How do you cover a patch of hydrophobic side chains when much of its rim is charged? That is the problem posed by this mostly helical site on a DUF7344 domain-containing protein from Haladaptatus, where leucines and phenylalanines lie among arginines.

The target sequence is: MPVTYSREAMLQGTVADERSLNRIFRLLANEQRRYVLYYLHEADTATELEDIALQITAWRGEKSTADVTETELEQTMARLRNVDLPKLADSGVVEYDSRTEMARFREPGRLFGLFLLLAARVERPLSKNSN

We start from this 76-residue minibinder: SLRDLLDRVQEAVRRTGDPEAIRIFEEFARIAREYIENNEDVEPDPDADPDDPADARRAALYWLQQLLERLLRQLQ

Predicted starting complex, target first:
Amino acid sequence: MPVTYSREAMLQGTVADERSLNRIFRLLANEQRRYVLYYLHEADTATELEDIALQITAWRGEKSTADVTETELEQTMARLRNVDLPKLADSGVVEYDSRTEMARFREPGRLFGLFLLLAARVERPLSKNSN
Amino acid sequence: SLRDLLDRVQEAVRRTGDPEAIRIFEEFARIAREYIENNEDVEPDPDADPDDPADARRAALYWLQQLLERLLRQLQ
């Protein structure tokens, strides 16, 4: 590799990191998107939309999944189906198949994982149904 | 200020003596500081809409502020 390319790669890495940071921050600024990402990242497998909706509704309500009402669940599922999962899929951090309604976390890079891990550490309730 | 808050959290993490936690947070802090410095003219705004491009930076800085405040409380 030419020396010029190596220096440019370092500069592009910094600029690319800044673009990635802006994308990361925009994605993580919405609470429901954060909860979806926490759940999918921990599950690390294809996950049904209904299971996602159930858990994040419970987390936001600070209650167990057993206490989630059908109305709450249906409202969350509708938002995930029509807004959150499409947006996460467009950004490349989630794979979402609308035909099967299965979603999967897709690690976009080391920086995103770092921010998500720290956010989950302070925000996600670990005591109820996690371990 | 948000920079001062970041410094306080960074110091609190260092006081834990946990090498892995320190390593992880030092990398986070470097990146977060750059973002804060590049957006010094932008104020965090709890009412900003992260999906509106005109508000996205305000929303992001507010989220960063909340994250740091919560982490500091956990470490004290």

All the structures and outcomes here are computed, and no experiment backs these predictions of interface quality. The binder meets the site with its second and third helices and the loop between them. Each mutant is made from, and compared with, the best design so far, which we call the parent.

We begin with Gln74Val, and predicted affinity hardly moves. On helix 3, the glutamine rests against target Val122, whereas valine finds no lasting partner. That contact seems dispensable, and we keep the parent.

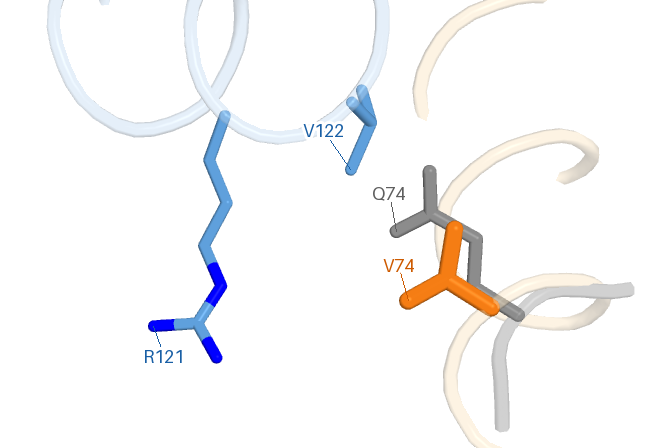
Gln74Val near target Arg121 and Val122, with the old side chain gray, the new one orange and target residues blue. Each close-up shows one of several predicted models, with close polar atoms joined by dashes; the discussion ignores those that don't recur across predictions.

With Ile24Glu + Leu71Phe, predicted affinity rises sharply. Position 24, on helix 2, trades hydrophobic contact with target Leu114 for a salt bridge to Arg121. On helix 3, the new phenylalanine still touches target Val122 and also reaches Leu118. Binder Leu64 picks up target Phe25, while binder Leu67 lets go of Val122. Matching charge and fuller packing could both help, but this mutant cannot separate them. Both edits carry forward.

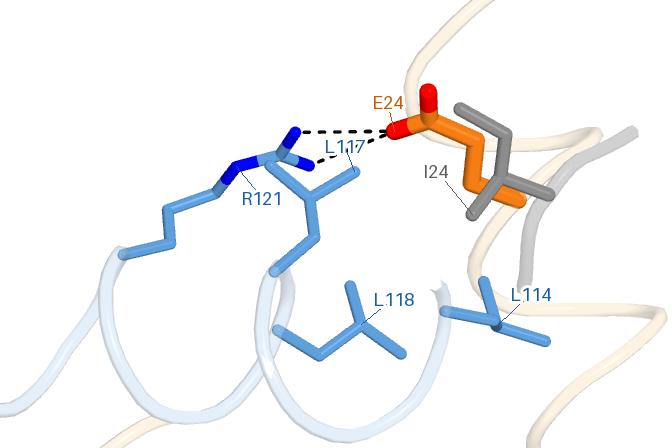
Ile24Glu beside target Leu114, Leu117, Leu118 and Arg121.

Next comes Ala56Leu, whose predicted affinity is higher. The alanine, on helix 3, has no stable contact, but leucine reaches target Asn22, Phe25 and Arg26. Binder Phe28 also gains contact with target Leu114. The longer side chain probably covers surface that a methyl group leaves open, and this mutant becomes the parent.

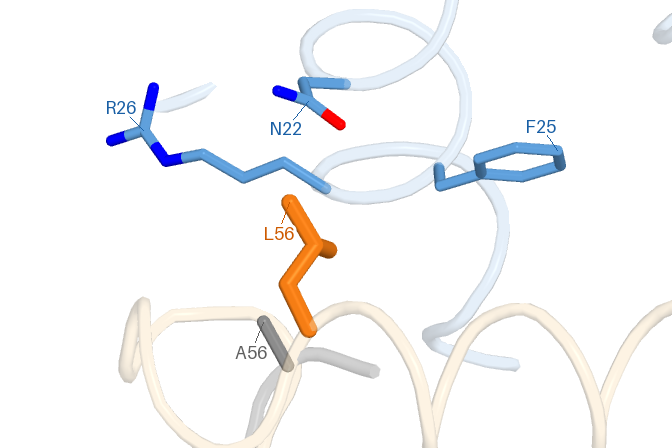
Ala56Leu with target Asn22, Phe25 and Arg26.

For Leu56Val + Leu67Val, predicted affinity falls steeply. Position 56 loses its hold on target Asn22, Phe25 and Arg26, while position 67, further along helix 3, shifts from target Ala119 to Leu118. Binder Glu27, Ile31 and Pro50 lose packing too. Valine may simply be too short, though we cannot assign the loss to either edit alone. Both leucines stay.

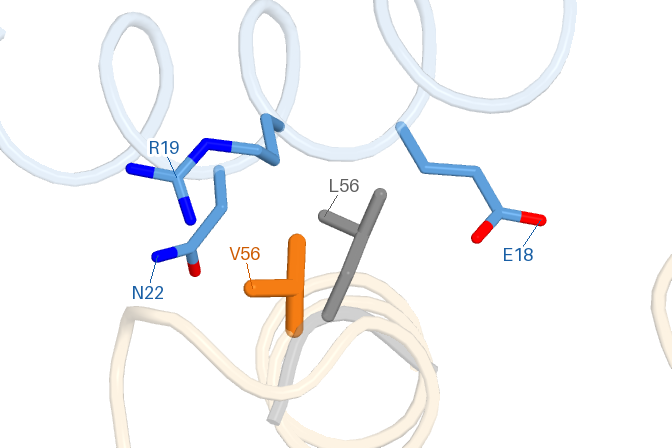
Leu56Val near target Glu18, Arg19 and Asn22, with the old binder laid onto the new pose.

Glu24Asp leaves predicted affinity about level. The shorter acid gives up the salt bridge to target Arg121 and lies against Leu114, and binder Pro50 loses touch with target Arg26. So this particular bridge appears unnecessary, although a negative charge may still suit the neighborhood. We keep glutamate.

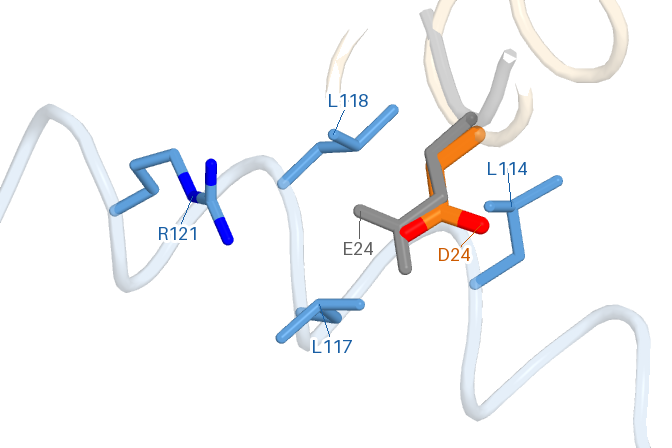
Glu24Asp among target Leu114, Leu117, Leu118 and Arg121.

Now take Ala60Met: predicted affinity is far lower. In the parent, this helix 3 alanine sits against target Phe25. With methionine, the binder cannot be placed reliably, so we have no new contacts to read. A plausible explanation is that the helices approach too closely for a long side chain. Alanine remains.

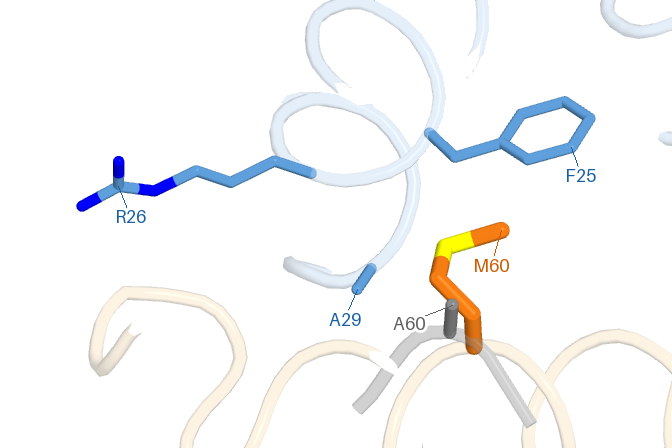
Ala60Met with target Phe25, Arg26 and Ala29.

With Tyr35Asn + Ala60Ile, predicted affinity falls a long way. Both original residues touch target Phe25, the tyrosine from helix 2, and the mutant has no dependable binding arrangement. Crowding at position 60 would fit the methionine result, but removing the aromatic ring could also be costly. Neither edit is kept.

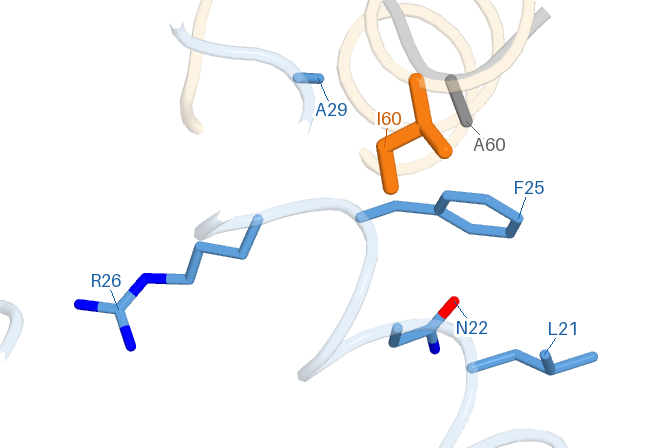
Ala60Ile near target Leu21, Asn22, Phe25, Arg26 and Ala29, with the mutant laid onto the earlier design's pose.

Glu27Tyr makes little difference to predicted affinity. This helix 2 position surrenders its salt bridge to target Arg110, stays against Leu114 and adds Met10. New packing may offset the lost charge pair, and the parent stands.

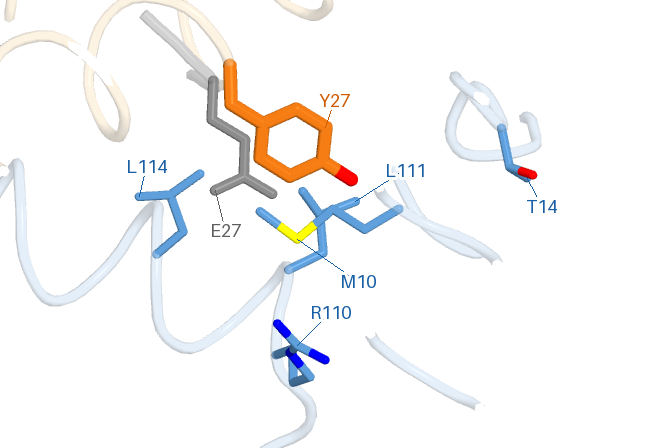
Glu27Tyr amid target Met10, Thr14, Arg110, Leu111 and Leu114.

The mutant Glu34Ile + Asp51Gln has much lower predicted affinity. In the parent, Glu34 on helix 2 only grazes target Thr14, while Asp51 in the loop forms salt bridges with target Arg33 and Lys87. The mutant yields no trustworthy complex. Neutralizing the aspartate is the likelier cause, but the paired edits leave that unproven. We retain both acids.

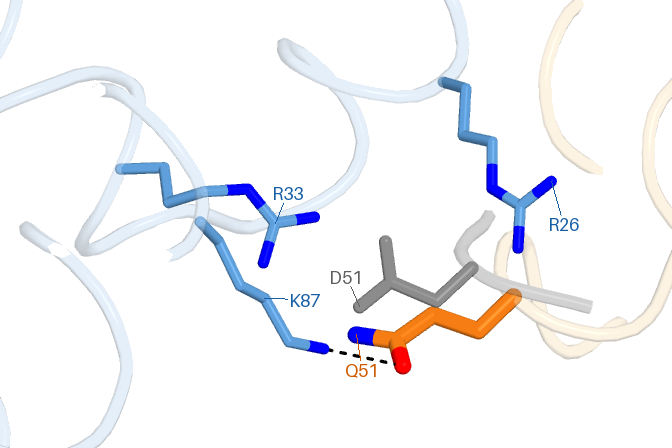
Asp51Gln with target Arg26, Arg33 and Lys87.

After Phe71Leu, predicted affinity is essentially unchanged. Leucine keeps target Val122 but releases Leu118, which the binder's own Phe25 and Leu67 now touch. Binder Asp51 also loses its bridge to target Lys87. Neighbors seem able to cover for the ring, hinting that position 24 mattered in the earlier paired gain. Phenylalanine stays in the parent.

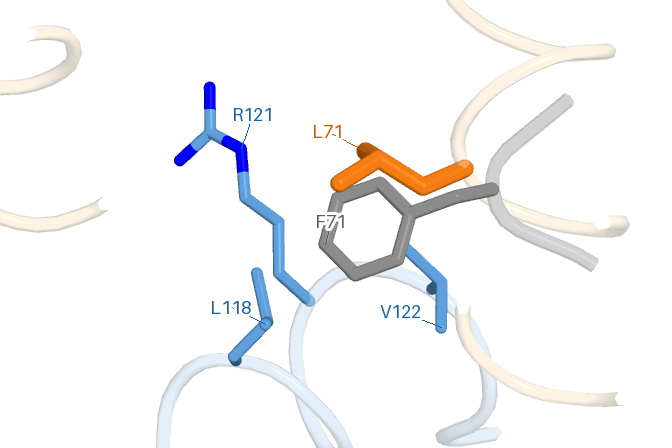
Phe71Leu beside target Leu118, Arg121 and Val122.

We try Arg30Tyr, and predicted affinity holds steady. The arginine, on helix 2, merely brushes target Thr14, and tyrosine makes no persistent contact. This position looks peripheral, and the edit is set aside.

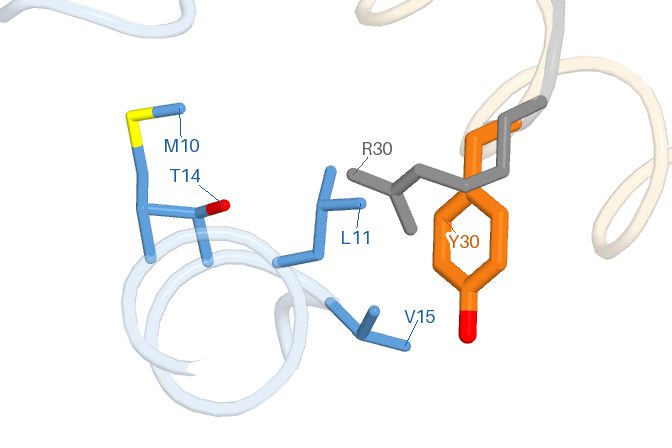
Arg30Tyr near target Met10, Leu11, Thr14 and Val15.

Pro50Trp brings a large fall in predicted affinity. The loop proline nestles against target Arg26 and Ala29, but with tryptophan the binder's placement becomes uncertain. The bulky ring may not fit, or the loop may need proline's rigidity to present the neighboring Asp51. We keep proline.

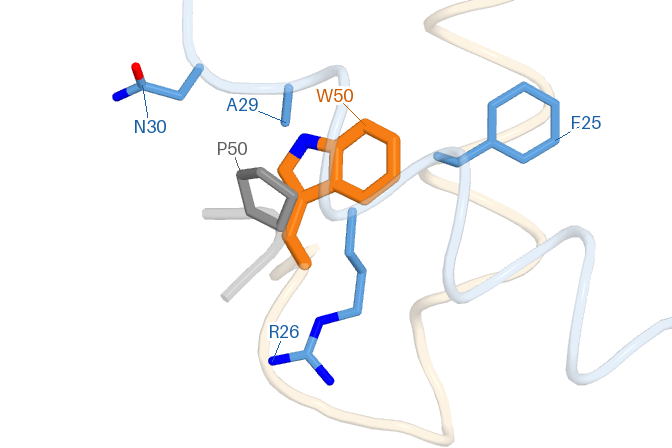
Pro50Trp with target Phe25, Arg26, Ala29 and Asn30.

With Trp63Phe, predicted affinity rises. Either ring, projecting from helix 3, contacts target Phe25, Leu28, Ala29 and Arg34, but phenylalanine touches Ala119 in place of Phe115. The gain comes even though binder Asp51 loses its salt bridge to target Lys87. Perhaps the smaller, wholly nonpolar ring seats more comfortably in this largely hydrophobic hollow. This mutant is our new parent.

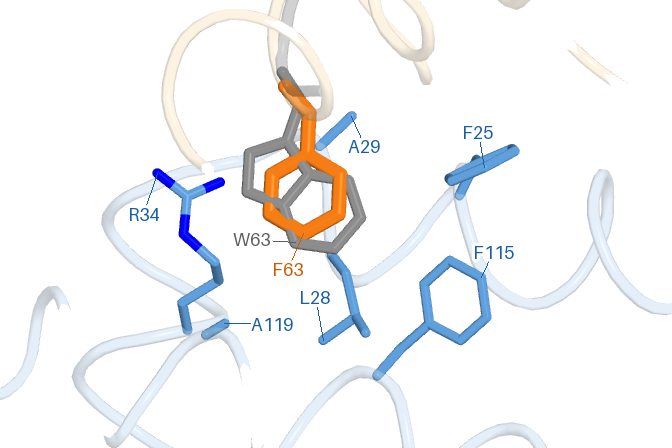
Trp63Phe among target Phe25, Leu28, Ala29, Arg34, Phe115 and Ala119.

Ile31Met gives much the same predicted affinity. On helix 2, methionine preserves contact with target Leu21 and Phe115 and adds Leu111. Binder Tyr35 gains packing against target Glu18 and a hydrogen bond to Asn22. However, binder Glu34 approaches the like-charged target Asp17, and binder Phe28 loses target Leu114. These changes may cancel, and isoleucine stays.

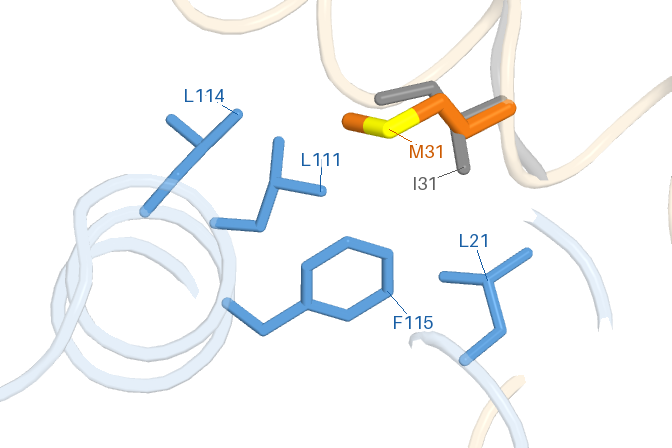
Ile31Met with target Leu21, Leu111, Leu114 and Phe115.

We return to Gln74Val in the current parent, and predicted affinity stays flat. Here glutamine both touches target Val122 and hydrogen bonds to its backbone, while valine keeps only the packing. The bond apparently adds little, perhaps because water can replace it. Glutamine is retained.

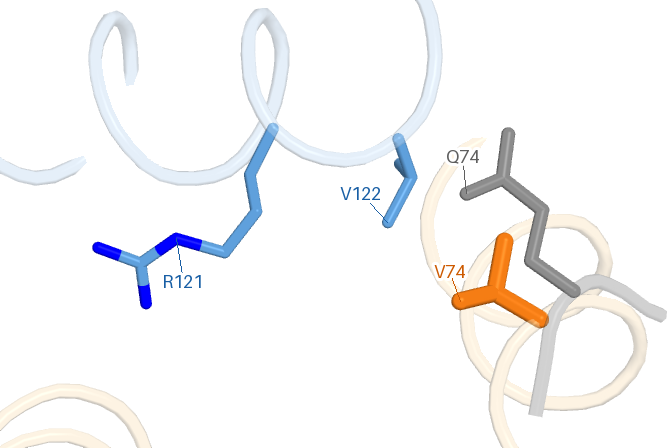
Gln74Val beside target Arg121 and Val122.

For Arg70Lys, predicted affinity is comparable to the parent's. Both helix 3 side chains form a salt bridge with target Glu123, touch Val122 and sit near the like-charged Arg34. Lysine loses the additional packing against Glu123, so either cation seems adequate. We stay with arginine.

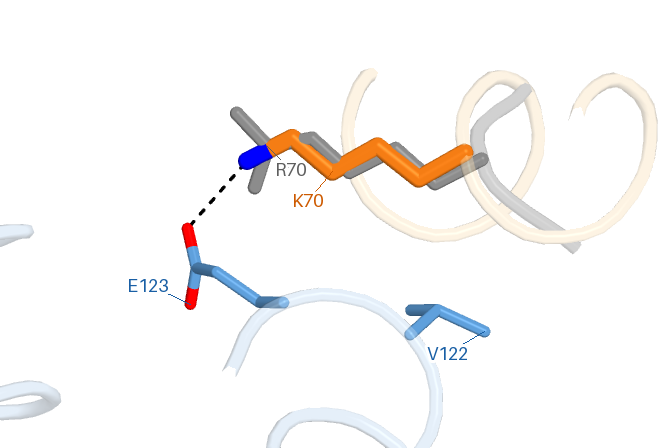
Arg70Lys with target Val122 and Glu123.

Asn38Tyr produces no clear shift in predicted affinity. The asparagine on helix 2 has no regular partner, whereas tyrosine reaches target Glu18. Laying a ring against a charged residue at the rim probably buries little hydrophobic surface, and the edit is not adopted.

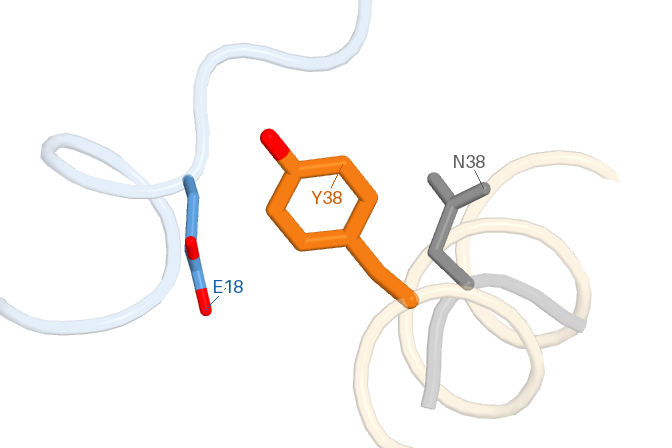
Asn38Tyr near target Glu18.

The best design overall therefore carries Ile24Glu + Ala56Leu + Trp63Phe + Leu71Phe, and its predicted affinity is far higher than that of the starting binder, with a confidently modelled interface.

Its sequence is: SLRDLLDRVQEAVRRTGDPEAIREFEEFARIAREYIENNEDVEPDPDADPDDPADLRRAALYFLQQLLERFLRQLQ

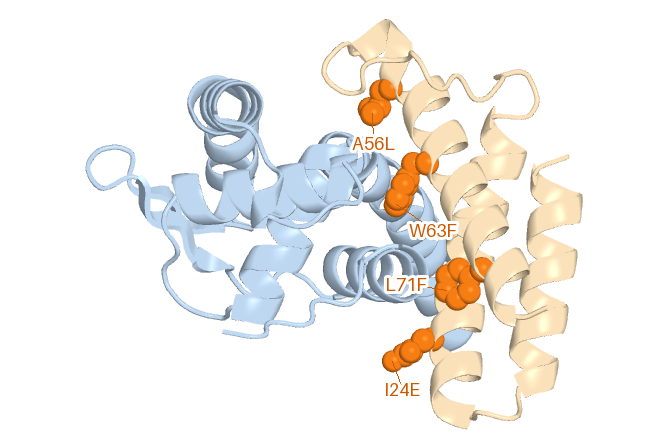
The whole final complex, with the target pale blue, the binder pale orange and side chains that differ from the start as orange spheres.

So what does this target want? The predictions favor carefully sized hydrophobic side chains around its Phe25: a leucine's reach at binder position 56, a small alanine at 60, and phenylalanine over tryptophan at 63. Binder Tyr35 and Leu64 complete that cluster. Binder Phe28, Ile31, Leu67 and either phenylalanine or leucine at 71 cover the adjoining hydrophobic surface.

Around the rim, the favored design places an acid at binder position 24, near target Arg121, and a cation at 70, facing target Glu123. It also keeps Pro50 and Asp51 in its loop, with the aspartate paired to target Arg33. Some individual salt bridges can be traded away, and extra peripheral contacts bring little predicted benefit. What the predictions warn against is bulk at binder positions 50 and 60 and, with less certainty because those edits came in pairs, shortening the leucines at 56 and 67, removing the ring at 35, or stripping the charges from 34 and 51.